Editing an antibody Fv against a zebrafish DM10 domain

The target was the DM10 domain of EF-hand domain-containing family member C2 from Danio rerio.

Target sequence: VSNVLRFVGKMLTDSPVDKERVFIICFYLTDDTIAVFEPPQRNSGVIGGKFLERGRVKKPGQELFKSEMSEYFTAQDLYVGAHLLLNSQPFQLVDADDFTFSYMEQHA

Starting Fv, numbered sequentially along each chain: VH: QVQLVQSGAEVKKPGASVKVSCKASGYTFTKFDIHWVRQAPGQGLEWMGYIDPKDGETKYNEKFKGKATMTSDTSASTAYMELSSLRSDDTAVYYCARAFILGTEAFGYWGQGTTVTVSS VL: DIVMTQSPSTLSASVGDRVTITCKASQSIKEWYAWYQQKPGKAPKLLISDNGELMSGVPSRFSGSGSGTEFTLTISSLQPDDFATYFCQQTLEDPLTFGQGTKLEIK

Predicted complex (target, then binder):
């Protein structure tokens, strides 16, 4: 019934403010699209919102590997520890929900 | 798999205290806050507050300050909520709950609930 | 405190019906809401998380929509398992608050 993988993402950044931000990365298994939200941080003034509209996301360096690699992220490219370029910002996936961990175990 | 298992039902007289436990398993206990939510008979849900098991930090809904005291024991992976000076209107089911993922306040995991009945 | 007001309080419907439950917030909560299903004697079950995201294991006939002050939970084709009480919640700020509940009954 579920077709969404969910990860927690952190920006790879030197900015002290941006280091505290937390993002939810949704990967939709039905069409290999990604959406990114920033939930509000309670009692902090961080309001959050949509960070990346749902769409397919190109892997870094696609022009260098165009003929030999998929241009876009697939489920196999996503795991805790993976690096992504989202809205021109580098991210690391640092956690996932329990469904996502189970999915990754079954498809390892 | 994540589980929150609460202590059993309690019947108390007015003026007494009760301590409800919530034993967590299936994840690193210090990673998530444990929230407490009450539901009076035939009523909706009321958020009571949370404890951060990592450092013992708590935050209470103002309505329950002085009534509830939240603690945890990291070695036992257990959160506790003590209700003091019980009155009949403290009769309710009390739940512990945890967010489904870090960074959200949507509760994906709930204990089974502990019924506290206060009667004279 | 942000007050969450649900309507209707009780809804009677038949298997196969499309039902909609509405939740209104006393101030904007943007997309920061959740929906829960609760059956008698059981803990609430999270159906919809922030920004209308469907939880794992929840049937696709459930959907959440809305932003700002008005949100809806829709069940596109009601099944016998769906008769329960439903609660909305704002997830924006402390104290976290819930709607008063909507009891969905079989007609």
């Amino acid at each position: 019934v579920s077709n969404v993988l969910r990860f927690v993402g952190k920006m790879l950044t030197d900015s002290p403010v941006d280091k505290e931000r937390v993002f939810i990365i949704c990967f939709y298994l039905t069409d290999d699209t990604i959406a990114v939200f920033e939930p509000p941080q309670r009692n902090s003034g961080v309001i959050g919102g949509k960070f990346l509209e749902r769409g397919r996301v190109k892997k870094p360096g696609q022009e260098l590997f165009k003929s030999e690699m998929s241009e876009y992220f697939t489920a196999q490219d996503l795991y805790v520890g993976a690096h992504l370029l989202l809205n021109s910002q580098p991210f690391q996936l640092v956690d996932a929900d329990d469904f996502t961990f189970s999915y990754m175990e079954q498809h390892a | 798999q994540v589980q929150l298992v609460q202590s059993g039902a309690e019947v108390k007289k007015p003026g007494a205290s009760v301590k409800v436990s919530c034993k967590a398993s299936g994840y690193t206990f210090t990673k998530f806050d444990i929230h407490w939510v009450r539901q009076a008979p035939g009523q909706g849900l009321e958020w009571m507050g949370y404890i951060d098991p990592k450092d013992g930090e708590t935050k209470y809904n103002e309505k329950f300050k002085g009534k509830a005291t939240m603690t945890s024991d990291t070695s036992a992976s257990t959160a506790y909520m003590e209700l003091s000076s019980l009155r009949s209107d403290d009769t309710a089911v009390y739940y512990c709950a945890r967010a489904f993922i870090l960074g959200t306040e949507a509760f994906g995991y709930w204990g089974q609930g502990t019924t506290v009945t206060v009667s004279s | 405190d942000i007050v969450m007001t649900q309507s209707p309080s009780t809804l009677s419907a038949s298997v196969g019906d499309r039902v909609t439950i509405t939740c209104k917030a006393s101030q904007s909560i943007k997309e920061w809401y959740a929906w829960y299903q609760q059956k008698p004697g059981k803990a609430p079950k999270l159906l919809i998380s922030d920004n209308g995201e469907l939880m794992s294991g929840v049937p696709s006939r459930f959907s959440g929509s809305g932003s700002g002050t008005e949100f809806t939970l829709t069940i596109s084709s009601l099944q016998p398992d769906d008769f329960a009480t439903y609660f909305c919640q704002q997830t924006l700020e402390d104290p976290l608050t819930f709607g008063q509940g909507t009891k969905l009954e079989i007609k």

Every structure and effect on binding described here was predicted by computation, and none was measured.

Step 1. For VH E105D with VL K30G/E31K, predicted binding was essentially unchanged from the parent sequence, here the starting Fv. The shorter VH D105 kept the salt bridge to target R42. VL G30 gave up contact with target I47 and G48, and VL K31 brought a like charge near target K50, yet the combination showed no net cost. It was not kept.

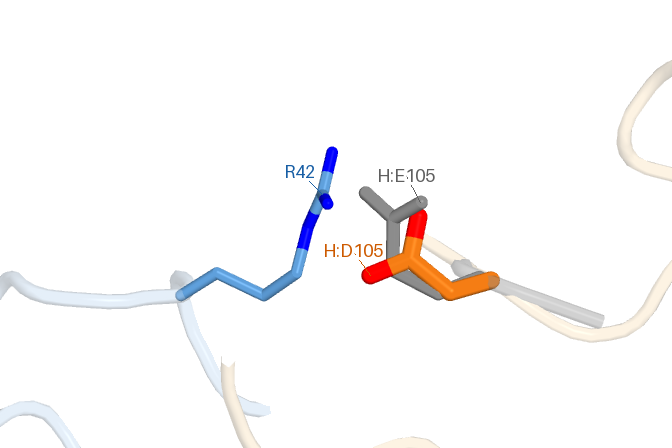
VH E105D beside target R42, with the old side chain gray, the new one orange and the target blue. These views use one predicted model apiece and draw its polar contacts as dashes; the discussion ignores those that don't recur across predictions.

Step 2. There was reason to expect that VL D94W made binding neither stronger nor weaker. The aspartate had hydrogen-bonded to target N43, whereas tryptophan lay against target R42, which lost its salt bridge to VH D33. Gains and losses may have cancelled, and the parent sequence stayed.

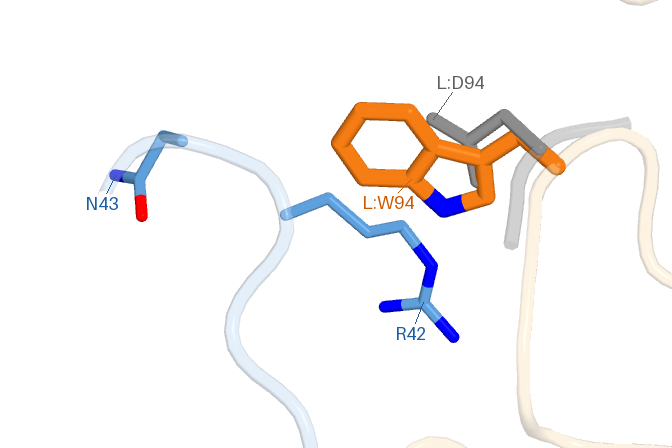
VL D94W with target R42 and N43.

Step 3. With VH D33Y/E105Y and VL N51Y applied, predicted binding was reduced. VL Y51 reached beyond target F37 to hydrogen-bond with the backbone of G49 and K50, but the VH tyrosines removed the salt bridges to target R42. Losing that charge pairing was a plausible cause, though it was not tested alone. The edits were dropped.

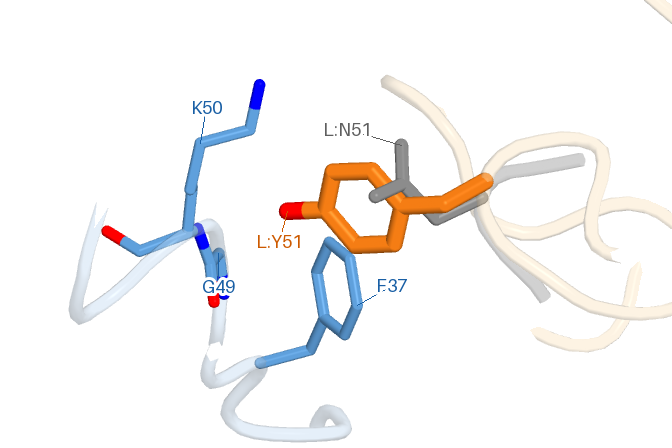
VL N51Y with target F37, G49 and K50.

Step 4. On VH G103F/E105D with VL K30R, the prediction was for better binding. Where glycine had only grazed the target, VH F103 set a ring against target V8 and V22. VH D105 kept the salt bridge to target R42, VL R30 preserved the contacts with target I47 and G48, and VH R98 gained a salt bridge to target D98. Covering the hydrophobic valines could explain the gain, but the credit belonged to the edits jointly. All three entered the parent sequence.

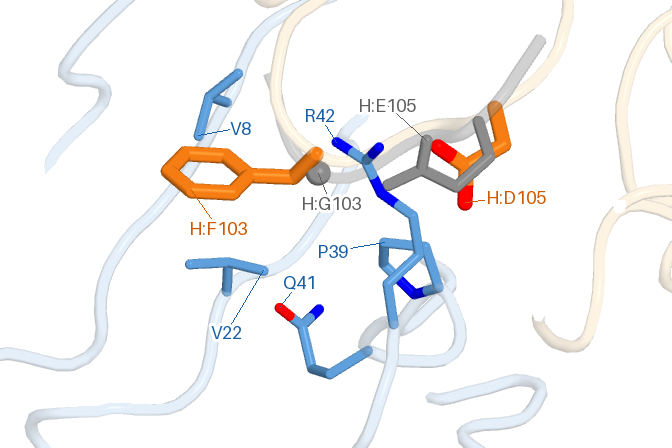
VH G103F/E105D with target V8, V22, P39, Q41 and R42.

Step 5. VL S56L appeared detrimental to predicted binding. Serine had hydrogen-bonded to the backbone of target V4 while touching F99. Leucine touched target S2 and F99 but had no hydroxyl to make that bond, suggesting that a small polar residue suited the spot better. Serine stayed.

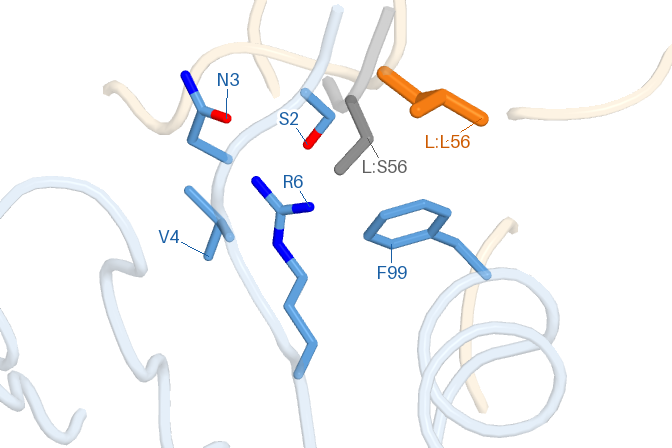
VL S56L with target S2, N3, V4, R6 and F99.

Step 6. VH I101L left modelled binding about level with the parent sequence. Leucine retained the contacts with target V8, I24, A96 and D97, but lost those with R6 and F7. This largely hydrophobic patch seemed to tolerate either branching pattern, and isoleucine was retained.

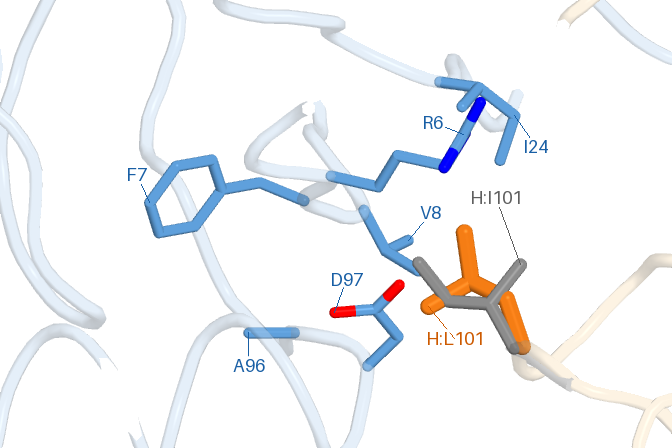
VH I101L with target R6, F7, V8, I24, A96 and D97.

Step 7. VL R30G could be expected to make binding slightly weaker. Arginine had rested on target I47 and hydrogen-bonded to the backbone of G48, while glycine made no lasting contact. The small penalty suggested that these contacts played a supporting role. The edit was set aside.

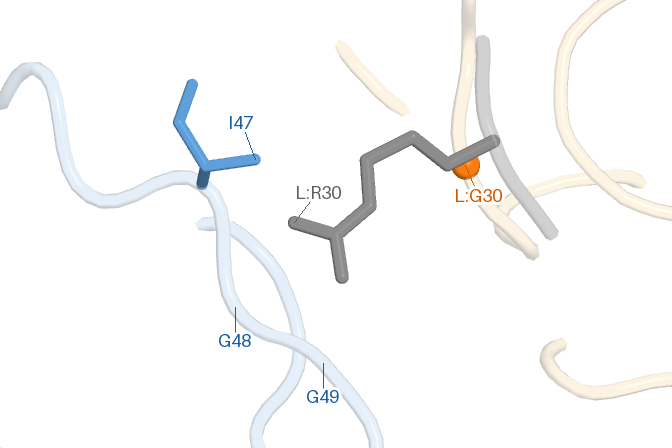
VL R30G with target I47, G48 and G49.

Step 8. With VL E31N in place, computed binding was reduced. Both side chains only brushed target K50, so direct contacts explained little. The glutamate may have attracted that lysine from a distance. Elsewhere, VH Y109 lost its packing against target D98, as did VL S56 against target F99. Glutamate stayed.

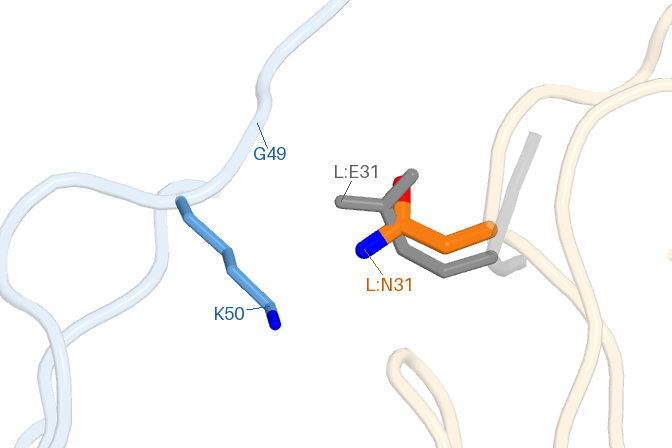
VL E31N with target G49 and K50.

Step 9. For VH F103G/D105Y with VL N51Y, the call was worse predicted binding. VH G103 left target V8 and V22 uncovered, and VH Y105 offered target R42 a hydrogen bond in place of a salt bridge. VH I101 and T104 also came away from target I24. New contacts from VL Y51 to target F37, G49 and K50 apparently did not compensate, and the set was discarded.

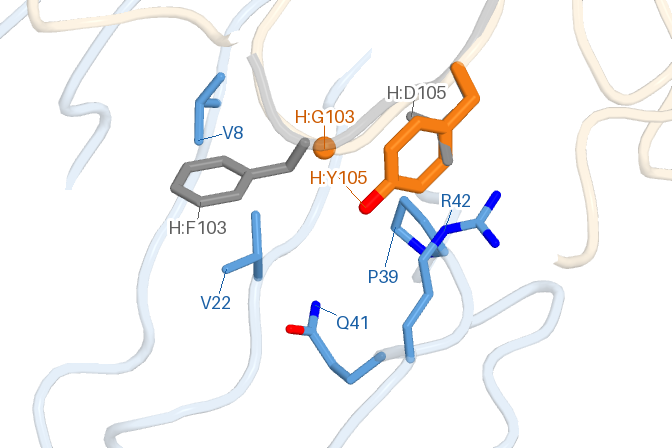
VH F103G/D105Y with target V8, V22, P39, Q41 and R42.

Step 10. VL L54R appeared inconsequential for modelled binding. This position hydrogen-bonded to target R6 through its backbone, so the bond survived the change of side chain. Arginine added a hydrogen bond to target S2 without evident benefit, and was not carried forward.

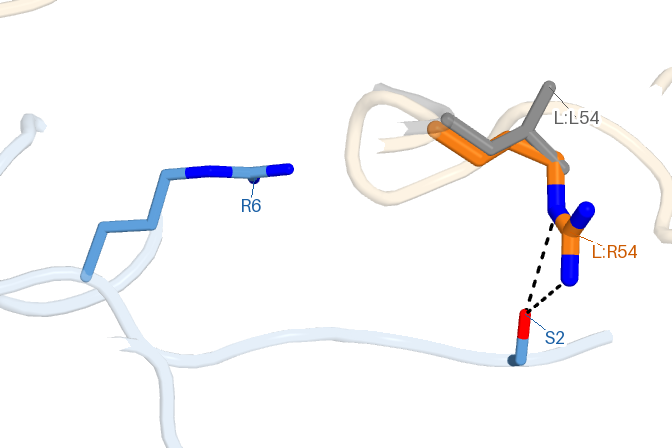
VL L54R with target S2 and R6.

Step 11. VH F103W weakened predicted binding relative to the parent sequence. Tryptophan touched target V22 and Q41 but lost V8. Nearby, VH I101 lost target F7 and VH T104 lost target I24. The larger ring probably fitted the patch poorly and disturbed its neighbours in CDR-H3, so phenylalanine remained.

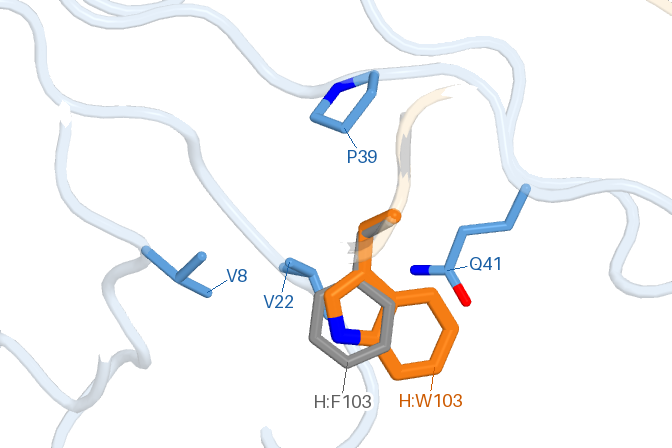
VH F103W with target V8, V22, P39 and Q41.

Step 12. There was reason to expect weaker binding from VL M55R. Both methionine and arginine made only glancing contact with target S2 and R6, leaving no lost contact to blame. A positive charge close to target R6 was one possible cause. The parent sequence stood.

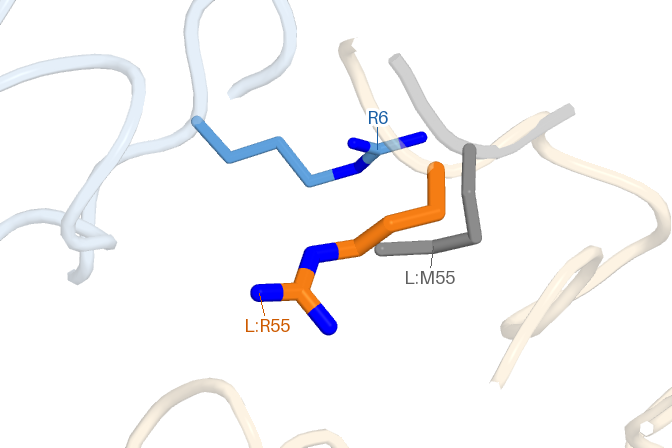
VL M55R with target R6.

Step 13. With VH Y109K applied, predicted binding was enhanced. Tyrosine had hydrogen-bonded to target D98, and lysine stayed against that helix residue while forming a salt bridge with it. A full positive charge likely suited the carboxylate better than a neutral hydroxyl did. VH T104 also gained contact with target P39, and the edit joined the parent sequence.

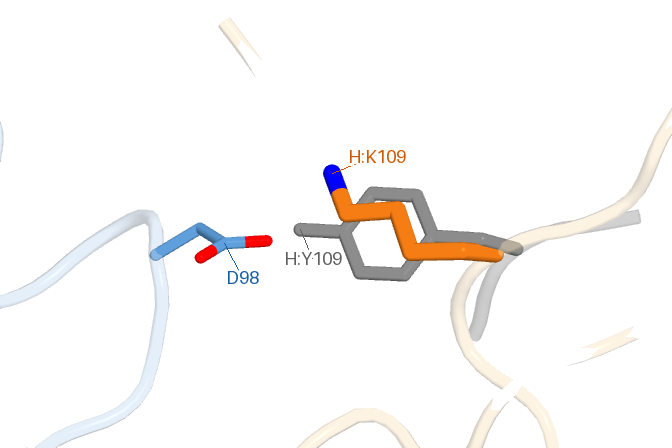
VH Y109K with target D98.

Step 14. For VL M55A, the prediction was no real difference. Alanine, like methionine, scarcely reached target S2 and R6. VL E53 gained a salt bridge to target R6, while VL S56 and G57 lost hydrogen bonds to the target backbone. Methionine thus seemed dispensable, hinting that the penalty in step 12 came from arginine itself. The edit was not adopted.

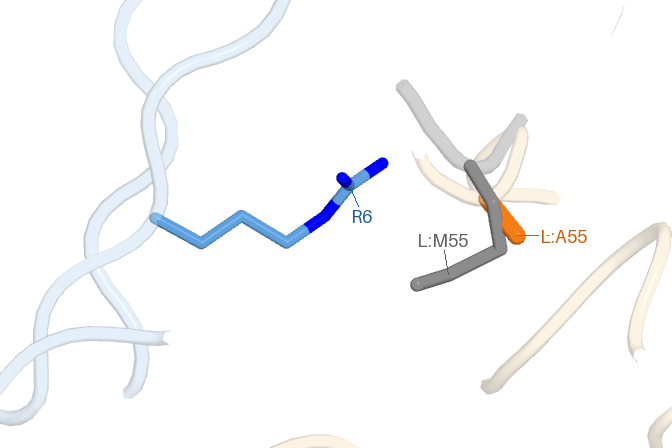
VL M55A with target R6.

Step 15. VH F103G/D105E with VL N51Y appeared detrimental to computed binding. Unlike in step 9, VH position 105 kept its salt bridge to target R42, and VL Y51 again reached target G49 and K50. However, CDR-H3 once more lost its hold on target V8, V22 and I24. This pointed to the value of VH F103 without isolating it, and the edits were dropped.

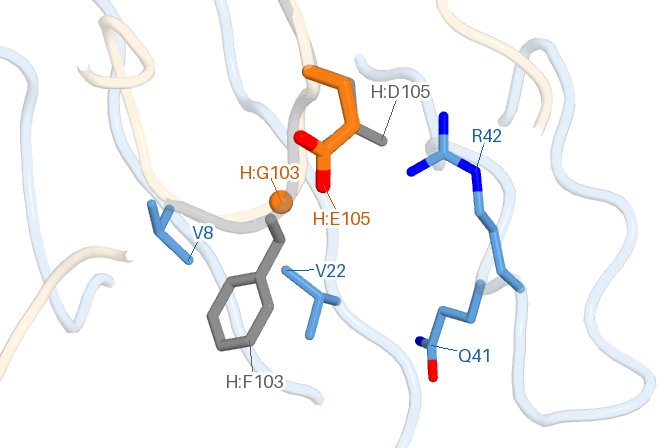
VH F103G/D105E with target V8, V22, Q41 and R42.

Step 16. VH F100W improved predicted binding relative to the parent sequence. Phenylalanine had leaned on target R6, and the broader indole spanned both R6 and D97. VL E53 also settled against target R6 and C26, forming a salt bridge with the arginine. A snugger fit around target R6 plausibly explained the gain, and the edit was kept.

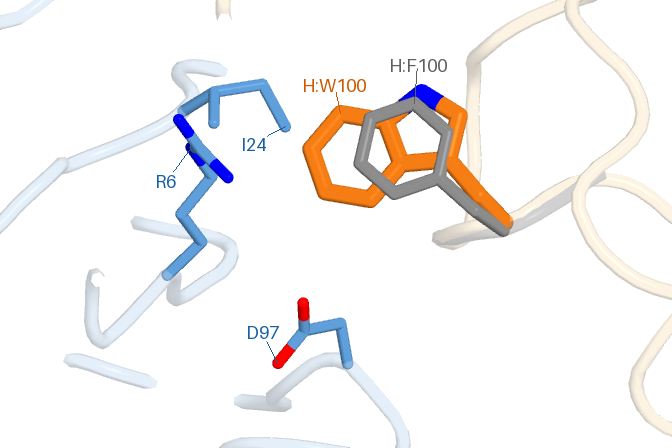
VH F100W with target R6, I24 and D97.

Step 17. VH I101L/K109Y with VL N51Y could be expected to make binding weaker. VH L101 lost target R6 and F7, while VL Y51, like the asparagine before it, touched only target F37. Target D98 lost its salt bridges to VH positions 109 and 98. Given steps 6 and 13, removing the lysine was the likeliest cause, although the other edits could have contributed. None was kept.

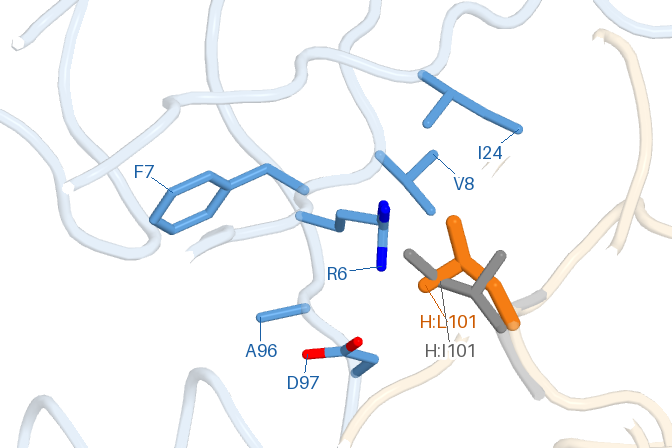
VH I101L with target R6, F7, V8, I24, A96 and D97.

The best design came from step 16 and carried VH F100W/G103F/E105D/Y109K with VL K30R. It was predicted to bind far better than the starting Fv, and its interface was modelled with confidence.

Final sequence: VH: QVQLVQSGAEVKKPGASVKVSCKASGYTFTKFDIHWVRQAPGQGLEWMGYIDPKDGETKYNEKFKGKATMTSDTSASTAYMELSSLRSDDTAVYYCARAWILFTDAFGKWGQGTTVTVSS VL: DIVMTQSPSTLSASVGDRVTITCKASQSIREWYAWYQQKPGKAPKLLISDNGELMSGVPSRFSGSGSGTEFTLTISSLQPDDFATYFCQQTLEDPLTFGQGTKLEIK

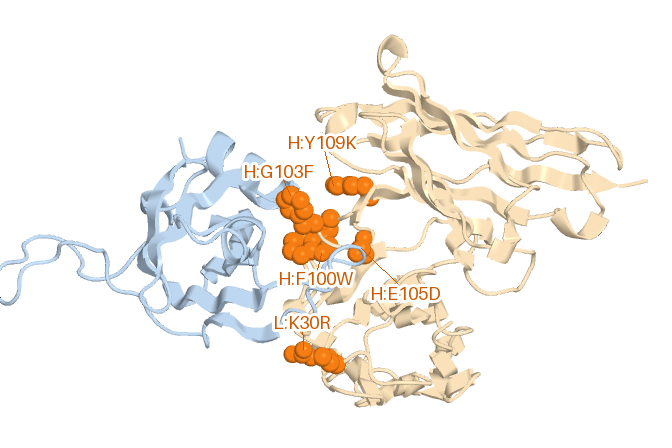
The final complex, with the target pale blue, the binder pale orange and side chains that differ from the start as orange spheres.

Against this target, the predictions favored a hydrophobic CDR-H3 flanked by complementary charges. That meant tryptophan at VH 100 against target R6 and D97, isoleucine or leucine at VH 101 over target V8 and I24, and phenylalanine at VH 103 on target V8 and V22. Either acidic residue at VH 105 paired with target R42, while VH K109 and R98 supplied positive charge for target D98.

In VL, the favored design kept the aromatic W32 against target F37 to P40 and I47 to G49, and the acidic VL E53 beside target R6, though neither was varied. The predictions also preferred serine to leucine at VL 56, glutamate to asparagine at VL 31 and, slightly, a long basic side chain to glycine at VL 30.

They argued against tryptophan at VH 103 and arginine at VL 55. Combinations that removed the VH 103 ring or the VH 105 acid also fared worse, but all included VL N51Y, so the blame could not be divided. Extra contacts alone were no guarantee of a gain: the predictions favored side chains that matched the local shape and charge while keeping the target's hydrophobic patch covered.